Shaping a nanobody against a DinI-like protein

A site that mixes hydrophobic side chains with charged ones poses a chemical problem: a binder must cover the greasy surface without cutting charges off from water or a partner. The site studied here, on the DinI-like protein Z3305/ECs2939 of prophage CP-933V in Escherichia coli O157:H7, was such a mixture. Every structure and change in binding below came from computation, and none was measured at the bench.

Target sequence: MRVEICIAKEKITKMPNGAVDALKEELTRRISKRYDDVEVIVKATSNDGLSVTRTADKDSAKTFVQETLKDTWESADEWFVR

Starting nanobody: QVQLVESGGGLVQAGGSLRLSCAASGFSFRPLEMGWYRQAPGKQRELVAAIITPGGTEYADFVEGRFTISRGNAKNTVYLQMNSLSVEDTAVYYCATQDLLSEDGGGFYWGQGTQVTVSS

Structure prediction before any mutation:
Amino acid sequence: MRVEICIAKEKITKMPNGAVDALKEELTRRISKRYDDVEVIVKATSNDGLSVTRTADKDSAKTFVQETLKDTWESADEWFVR
Amino acid sequence: QVQLVESGGGLVQAGGSLRLSCAASGFSFRPLEMGWYRQAPGKQRELVAAIITPGGTEYADFVEGRFTISRGNAKNTVYLQMNSLSVEDTAVYYCATQDLLSEDGGGFYWGQGTQVTVSS
């Protein structure tokens, strides 16, 4: 499974150093509880986006990834210390 | 659709205190930024204070420890406690937010503003 998270460049520059890498690591950990061979990529882009590929059930996988990202972001104080 | 509702503005004597509130709704994620900006007549809109997810706060230099931004118990509520107010703090105060991810390109959203007037 490949997860690509595109975040607008101006938002990435607001995030503390190490926050992007920590988000990638925590998402990989949580998604790997349900899916095998998980690769999470976080990119600075011109537009926001989320895509899930290299899986047989893309709709269910994308829904799970979206909910997992939401919960992960909500709990950022648990996995990121400044 | 994202909506921001400010409250708590008004008229106060110099040295006094006010607490501004902003309730945000319509976000898919906890906002990357929730904050307060102000604009005095004839001036450009300027940052006052912001909470950055994850784990950060930012204050403008002119705040000098007088104001405190905080997140409320409600998911997308932010407060600005303003103490030791001076005439120079007179402005329209705007709540502002930015989503982590947005289908419409990650816009920056503004409230309607609340007037703060400090009398000497």

Numbering runs sequentially along each chain, not by an antibody scheme. Initially, the nanobody's CDR1 loop lay against target K11, K14 and the helix bearing W73, CDR2 met target P16, W73 and F80, and CDR3 reached target K11, I5 and D48. Each candidate was built from and compared with the reference, the best design so far. Mutated residues always belong to the binder, and their contact partners to the target.

1. The first candidate carried D99->E in CDR3, where the aspartate made a backbone hydrogen bond with target K11. Predicted affinity rose, and this became the reference. Glutamate kept the same bond, so the contacts did not explain the gain.

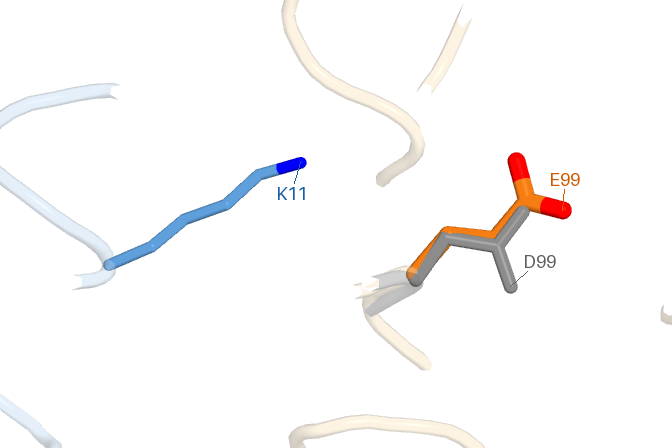
D99->E beside target K11, with the old side chain gray, the new one orange and target residues blue. Dashes in these pictures mark polar contacts in a single prediction; the description keeps to bonds found in a majority of the models.

2. G56->E, Q98->W and E99->Q came together. G56 had no steady partner, Q98 touched target K11 and hydrogen-bonded to K14, and E99 made the backbone bond to K11. Predicted affinity fell sharply. E56 reached target P16 and R82, Q99 kept the backbone bond, and W98 lay against E10, K11 and K14 without the hydrogen bond. Losing polar partners near these lysines may have outweighed the added packing.

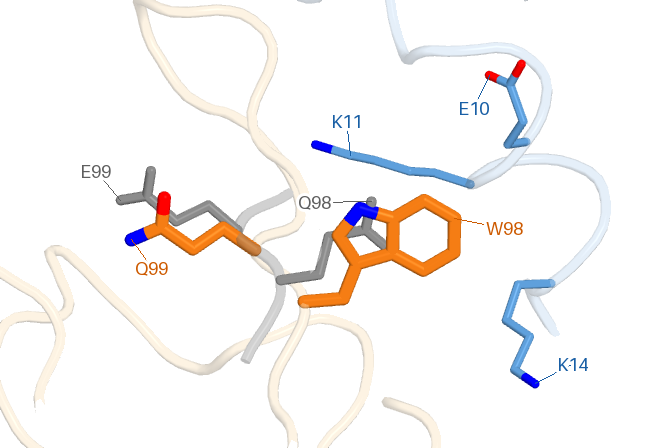
Q98->W and E99->Q with target E10, K11 and K14.

3. This candidate combined G55->L, E99->K and S102->K. G55 grazed target P16 and R82, while E99 and S102 made backbone hydrogen bonds to K11 and D48, respectively. The set was predicted to diminish binding greatly, and the nanobody could not be placed reliably. Repulsion between binder K99 and target K11 was one possible cause.

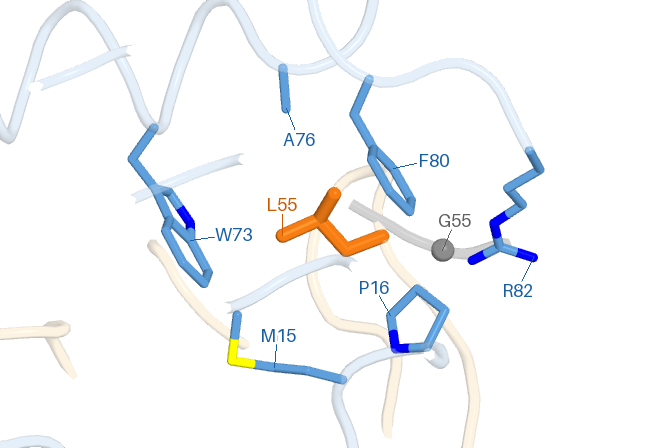
G55->L with target M15, P16, W73, A76, F80 and R82.

4. F29->K, E99->D and F108->L altered a ring resting on target L69 and K70, the backbone partner of K11, and a ring brushing K14. Predicted affinity fell steeply, with no dependable arrangement of the complex. Exchanging hydrophobic packing for a positive charge near target K70 may have contributed.

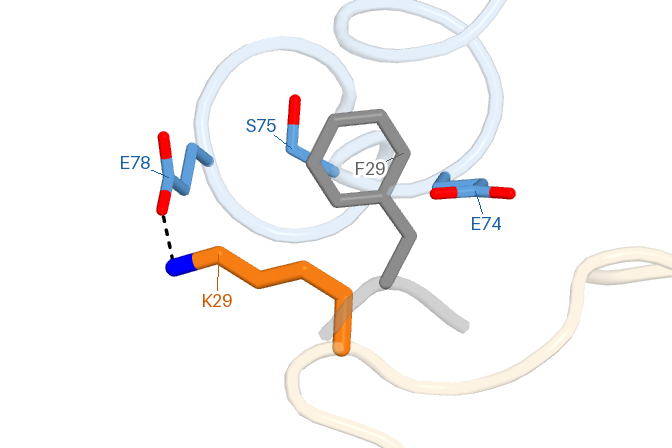
F29->K with target E74, S75 and E78, the old binder overlaid on the new pose.

5. P31->M replaced a CDR1 proline that only skimmed target W73. This mutation alone was predicted to diminish binding severely. M31 made a backbone hydrogen bond to W73, but binder R30 lost its own to target W73 and E74. Proline restricts the backbone, so it probably helped by shaping the loop.

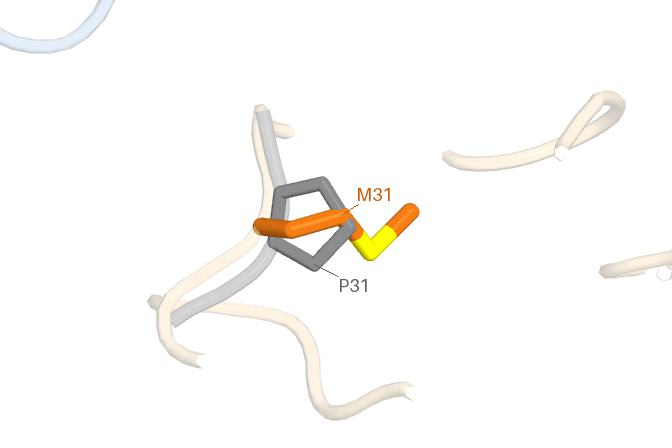
P31->M, with no target residue close enough to be drawn.

6. G55->I added a branched side chain where CDR2 lightly touched target P16 and R82. Predicted affinity fell. I55 packed against target P16, F80 and R82, while its neighbor P54 lost contact with target A19 and W73. The extra bulk, or the loss of glycine's backbone freedom, may have unseated the loop.

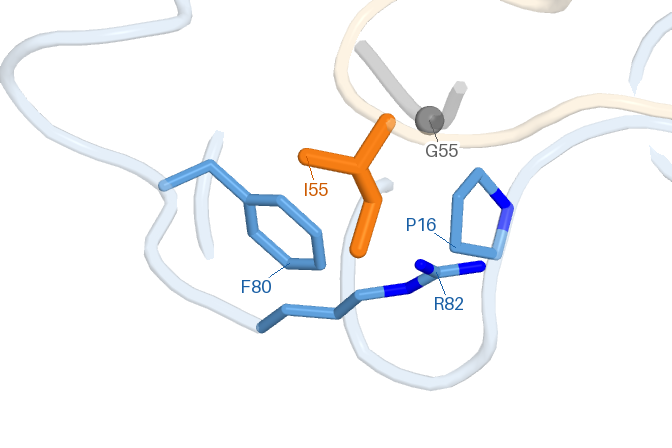
G55->I with target P16, F80 and R82.

7. L32->W, G56->Y and E99->W introduced an aromatic residue into each CDR. L32 had rested on target K11 and W73, G56 had no regular contact, and E99 bonded to K11 through the backbone. A large fall in predicted affinity followed. No trustworthy pose emerged, leaving crowding around target K11 as only a guess.

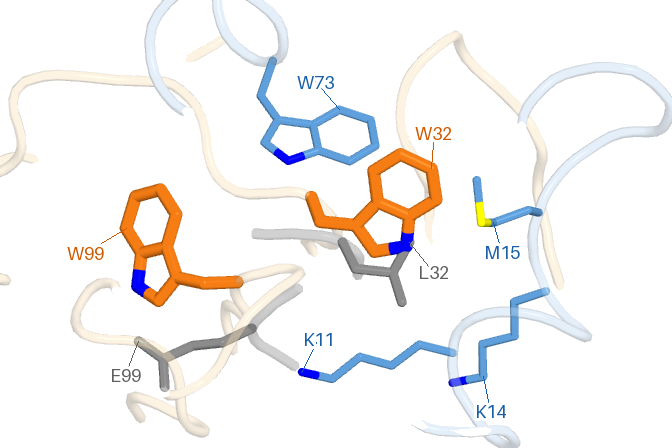
L32->W and E99->W with target K11, K14, M15 and W73.

8. Next came R30->N, T53->W and L100->Q. R30 made backbone hydrogen bonds to target W73 and E74, T53 touched W73, and L100 packed against I7 and W73 while bonding to K11. The candidate was predicted to diminish binding. N30 bonded to target K70, Q100 stayed by K11 and W73, and W53 reached L23, W73, A76 and W79. The pose shifted, perhaps to accommodate the tryptophan, and binder F29 left target L69 and K70.

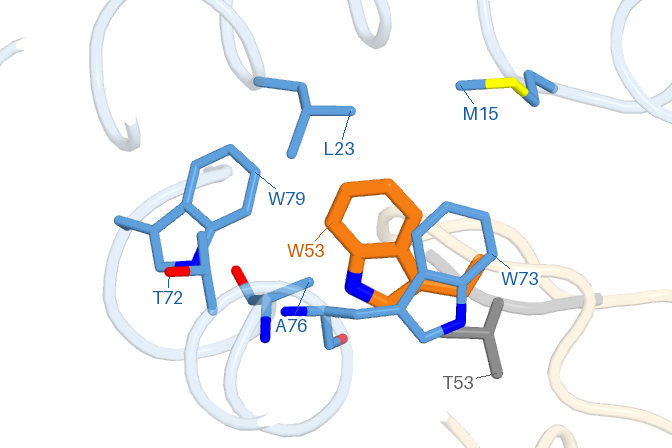
T53->W with target M15, L23, T72, W73, A76 and W79.

9. F29->Y, R30->G and T53->I changed residues facing one target helix: F29 touched L69 and K70, R30 bonded to W73 and E74, and T53 met W73. Together they were predicted to boost binding, and all entered the reference. Y29 lay against target L50, Q66 and L69, G30 made little contact, and I53 stayed on W73, to which binder P31 gained a backbone hydrogen bond. Glycine may have let CDR1 resettle, although no mutation was tested alone.

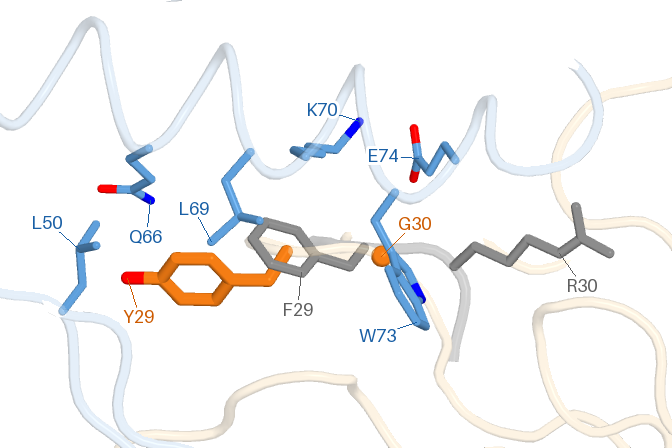
F29->Y and R30->G with target L50, Q66, L69, K70, W73 and E74.

10. S28->T, L32->F and Q98->S were tried together. S28 grazed target Q66 and K70, L32 touched K11 and M15, and Q98 met K11 and hydrogen-bonded to K14. Predicted affinity was essentially unchanged, and the reference stayed. T28 packed and backbone-bonded to target Q66, and F32 covered K11, K14, M15 and W73, but S98 had no lasting contact. Gains in CDR1 may have offset a loss in CDR3.

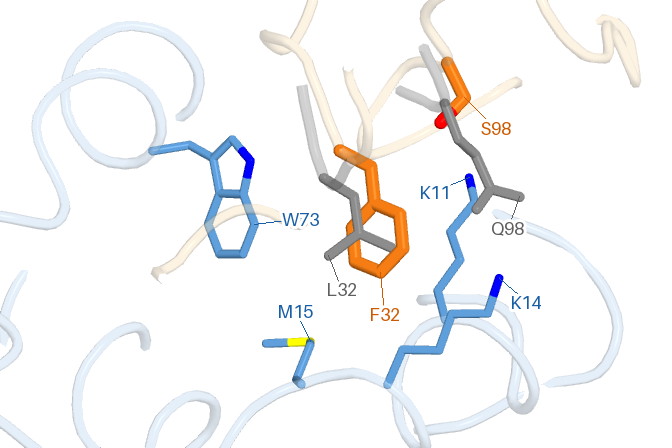
L32->F and Q98->S with target K11, K14, M15 and W73.

11. S28->T and L32->F, at the same positions by target Q66 and by K11 and M15, were now joined by F108->L, whose phenylalanine brushed K14. Predicted affinity rose slightly, making this the reference. T28 touched target Q66, F32 covered K11, K14 and M15, and L108 had no steady partner. Binder Q98 lost its bond to target K14 but still lay against K11. The edge over candidate 10 could have come from keeping Q98 or from adding L108.

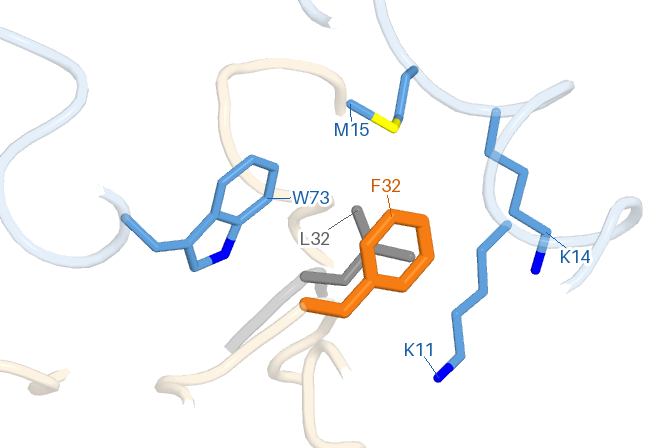
L32->F with target K11, K14, M15 and W73.

12. T28->Y, I52->W and P54->F enlarged the residues touching target Q66, K14, and the patch of P16, W73 and F80, respectively. Predicted affinity held about level, and the mutations were not kept. Y28 added a backbone bond to target Q66, W52 remained on K14, and F54 extended to A19 and A76. Losses elsewhere, including the salt bridge from binder R71 to target D77, may have cancelled these gains.

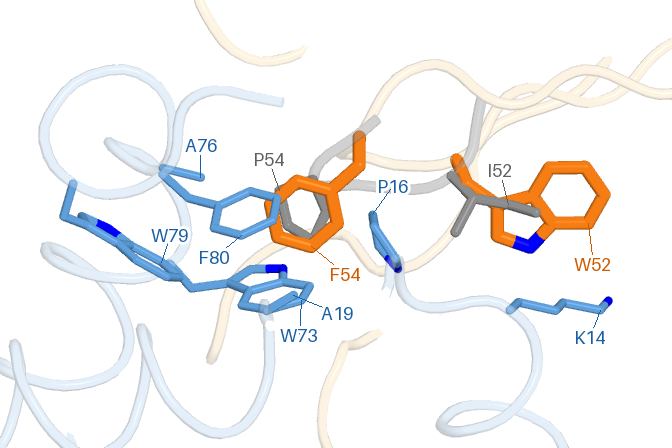
P54->F and I52->W with target K14, P16, A19, W73, A76, W79 and F80.

13. G30->R and F32->L restored starting residues, alongside I53->P. G30 skimmed target K70, W73 and E74, F32 covered K11, K14 and M15, and I53 rested on W73. Predicted affinity fell far below the reference. R30 hydrogen-bonded to target W73 and E74 and L32 met K11, K14 and W73, but P53 scarcely reached the target. Binder T28 and Y29 both lost target Q66, suggesting that CDR1 had also been displaced.

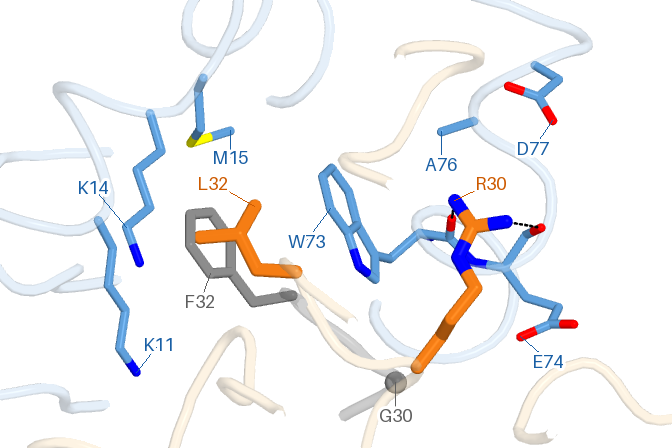
F32->L and G30->R with target K11, K14, M15, W73, E74, A76 and D77.

14. This candidate carried P54->E, L100->Y and S102->R. P54 sat on target P16, W73 and F80, L100 touched L69 and W73 and bonded to K11, and S102 bonded to D48. It was predicted to diminish binding greatly, and its placement was uncertain. A carboxylate facing a hydrophobic patch and extra bulk in CDR3 were both plausible causes.

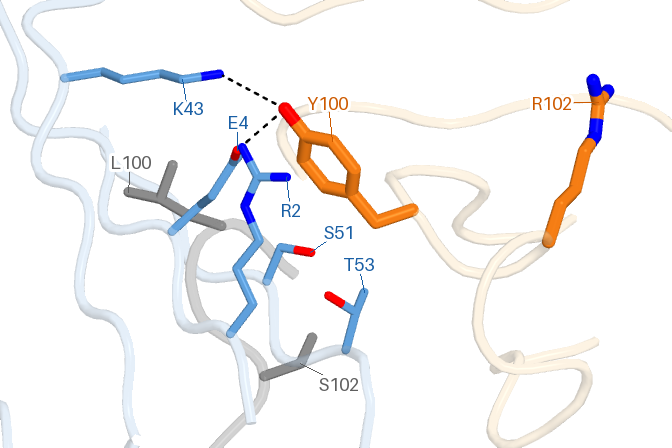
L100->Y and S102->R with target R2, E4, K43, S51 and T53, the old binder overlaid on the new pose.

15. Y29->Q, F32->W and G55->E followed. Y29 lay on target L50, Q66 and L69, F32 on K11, K14 and M15, and G55 just reached P16. Predicted affinity fell sharply. Q29 made only glancing contacts, W32 no longer met target M15, and E55 touched F80. The lost aromatic packing at binder position 29 may have mattered, as may the broken salt bridge from binder E33 to target K14, although binder E58 formed one instead.

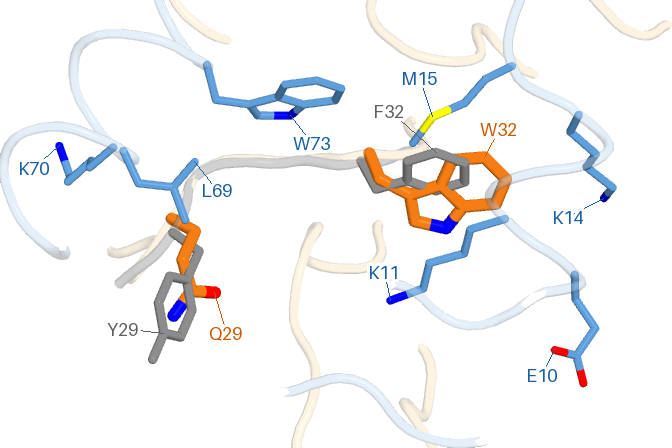
F32->W and Y29->Q with target E10, K11, K14, M15, L69, K70 and W73.

16. Y29->F, Q98->E and L101->I changed the ring on target L50, Q66 and L69, the glutamine on K11, and the leucine on I5 and D48. They were predicted to diminish binding. F29 kept the same partners, while I101 touched target D48 and G49 but not I5. E98 formed a salt bridge with target K11 yet sat close to D48, so repulsion may have eroded that benefit.

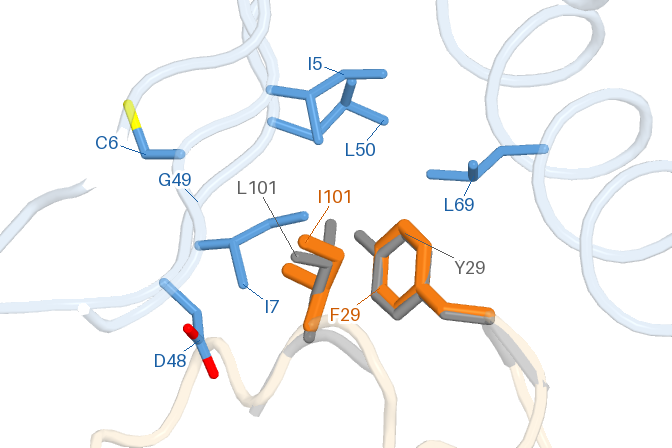
L101->I and Y29->F with target I5, C6, I7, D48, G49, L50 and L69.

17. T28->W, G30->M and G55->Y replaced a threonine on target Q66 and glycines that grazed the W73 helix and P16. The fall in predicted affinity was large. W28 met target Q66 and E67, M30 met L69 and K70, and Y55 engaged K14, M15 and P16. Binder Y29 lost target L50, Q66 and L69, possibly crowded out by its enlarged neighbors.

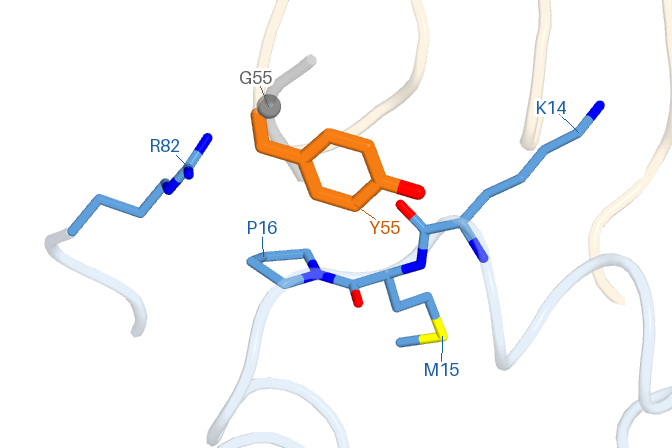
G55->Y with target K14, M15, P16 and R82.

18. I53->M, L101->K and E103->L were combined. I53 touched target W73, L101 lay against I5 and D48, and E103 skirted D48, G49 and L50. The combination was predicted to diminish binding severely. Without a reliable model of the complex the cause stayed open, though a charge beside target I5 could have been costly.

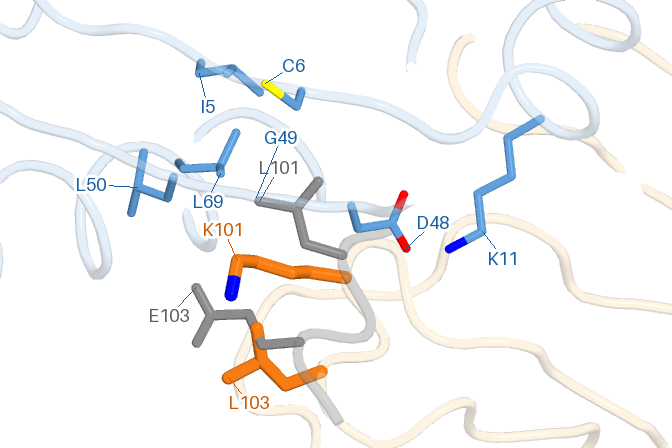
L101->K and E103->L with target I5, C6, K11, D48, G49, L50 and L69.

19. Y29->M, F32->W and E99->D changed the ring on target L50, Q66 and L69, the ring on K11, K14 and M15, and a backbone partner of K11. Predicted affinity fell steeply. M29 touched target L69 and K70, W32 traded M15 for W73, and D99 kept the backbone bond. As in candidate 15, the replacements at binder positions 29 and 32 may have fitted poorly, and candidate 1 had already favored glutamate at 99.

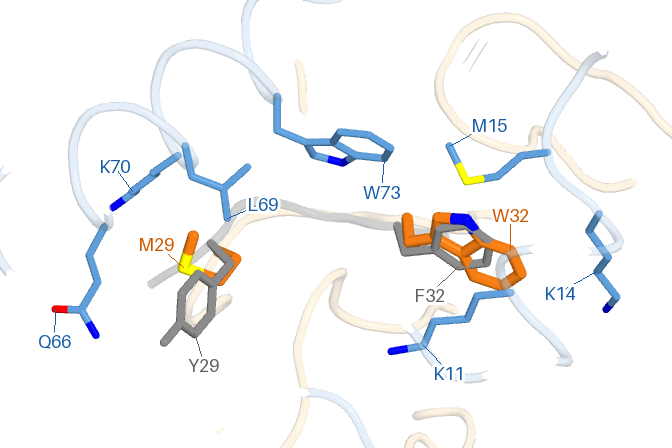
F32->W and Y29->M with target K11, K14, M15, Q66, L69, K70 and W73.

The best design was candidate 11, carrying S28->T, F29->Y, R30->G, L32->F, T53->I, D99->E and F108->L. Its predicted binding was far better than that of the starting nanobody, and its interface was modelled with confidence.

Final nanobody: QVQLVESGGGLVQAGGSLRLSCAASGFTYGPFEMGWYRQAPGKQRELVAAIIIPGGTEYADFVEGRFTISRGNAKNTVYLQMNSLSVEDTAVYYCATQELLSEDGGGLYWGQGTQVTVSS

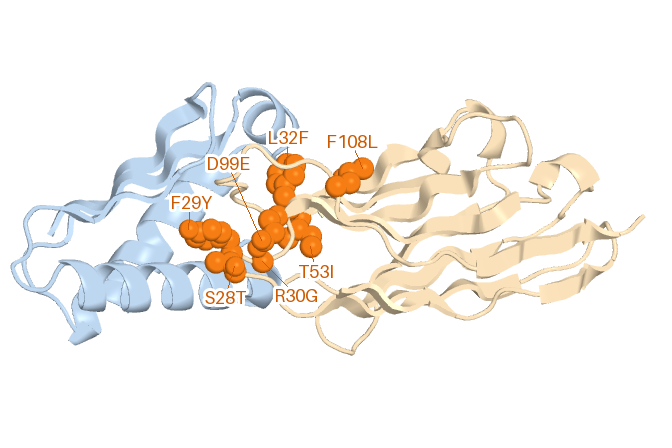
The whole final complex, with the target pale blue, the binder pale orange and side chains that differ from the start as orange spheres.

Against this target, the predictions favored hydrophobic packing around W73, bordered by polar contacts. In CDR1, that meant tyrosine at 29 against target L50, Q66 and L69, glycine at 30, proline at 31, and phenylalanine at 32 across target M15, K11 and K14, whose long side chains offer a ring nonpolar surface. In CDR2, I53 rested on target W73 and P54 on P16, W73 and F80, while glycine was preferred at 55. Larger aromatics at binder positions 28, 52 and 54 were tolerated together, without benefit.

In CDR3, the predictions favored glutamine at 98 and glutamate at 99 beside target K11, leucines at 100 and 101 against target L69, W73 and I5, and a backbone bond from S102 to target D48. Binder E33, R71 and K75 supplied salt bridges to target K14, D77 and E74, respectively.

The predictions disfavored methionine at binder position 31, isoleucine at 55 and aspartate at 99, the only preferences isolated by single mutations. Grouped mutations also argued, less firmly, against nonaromatic residues at 29, tryptophan at 32, other large residues at 55, and charges at 54 or 101. New contacts were generally not predicted to help when they came at the expense of the packing by binder residues 29 and 54.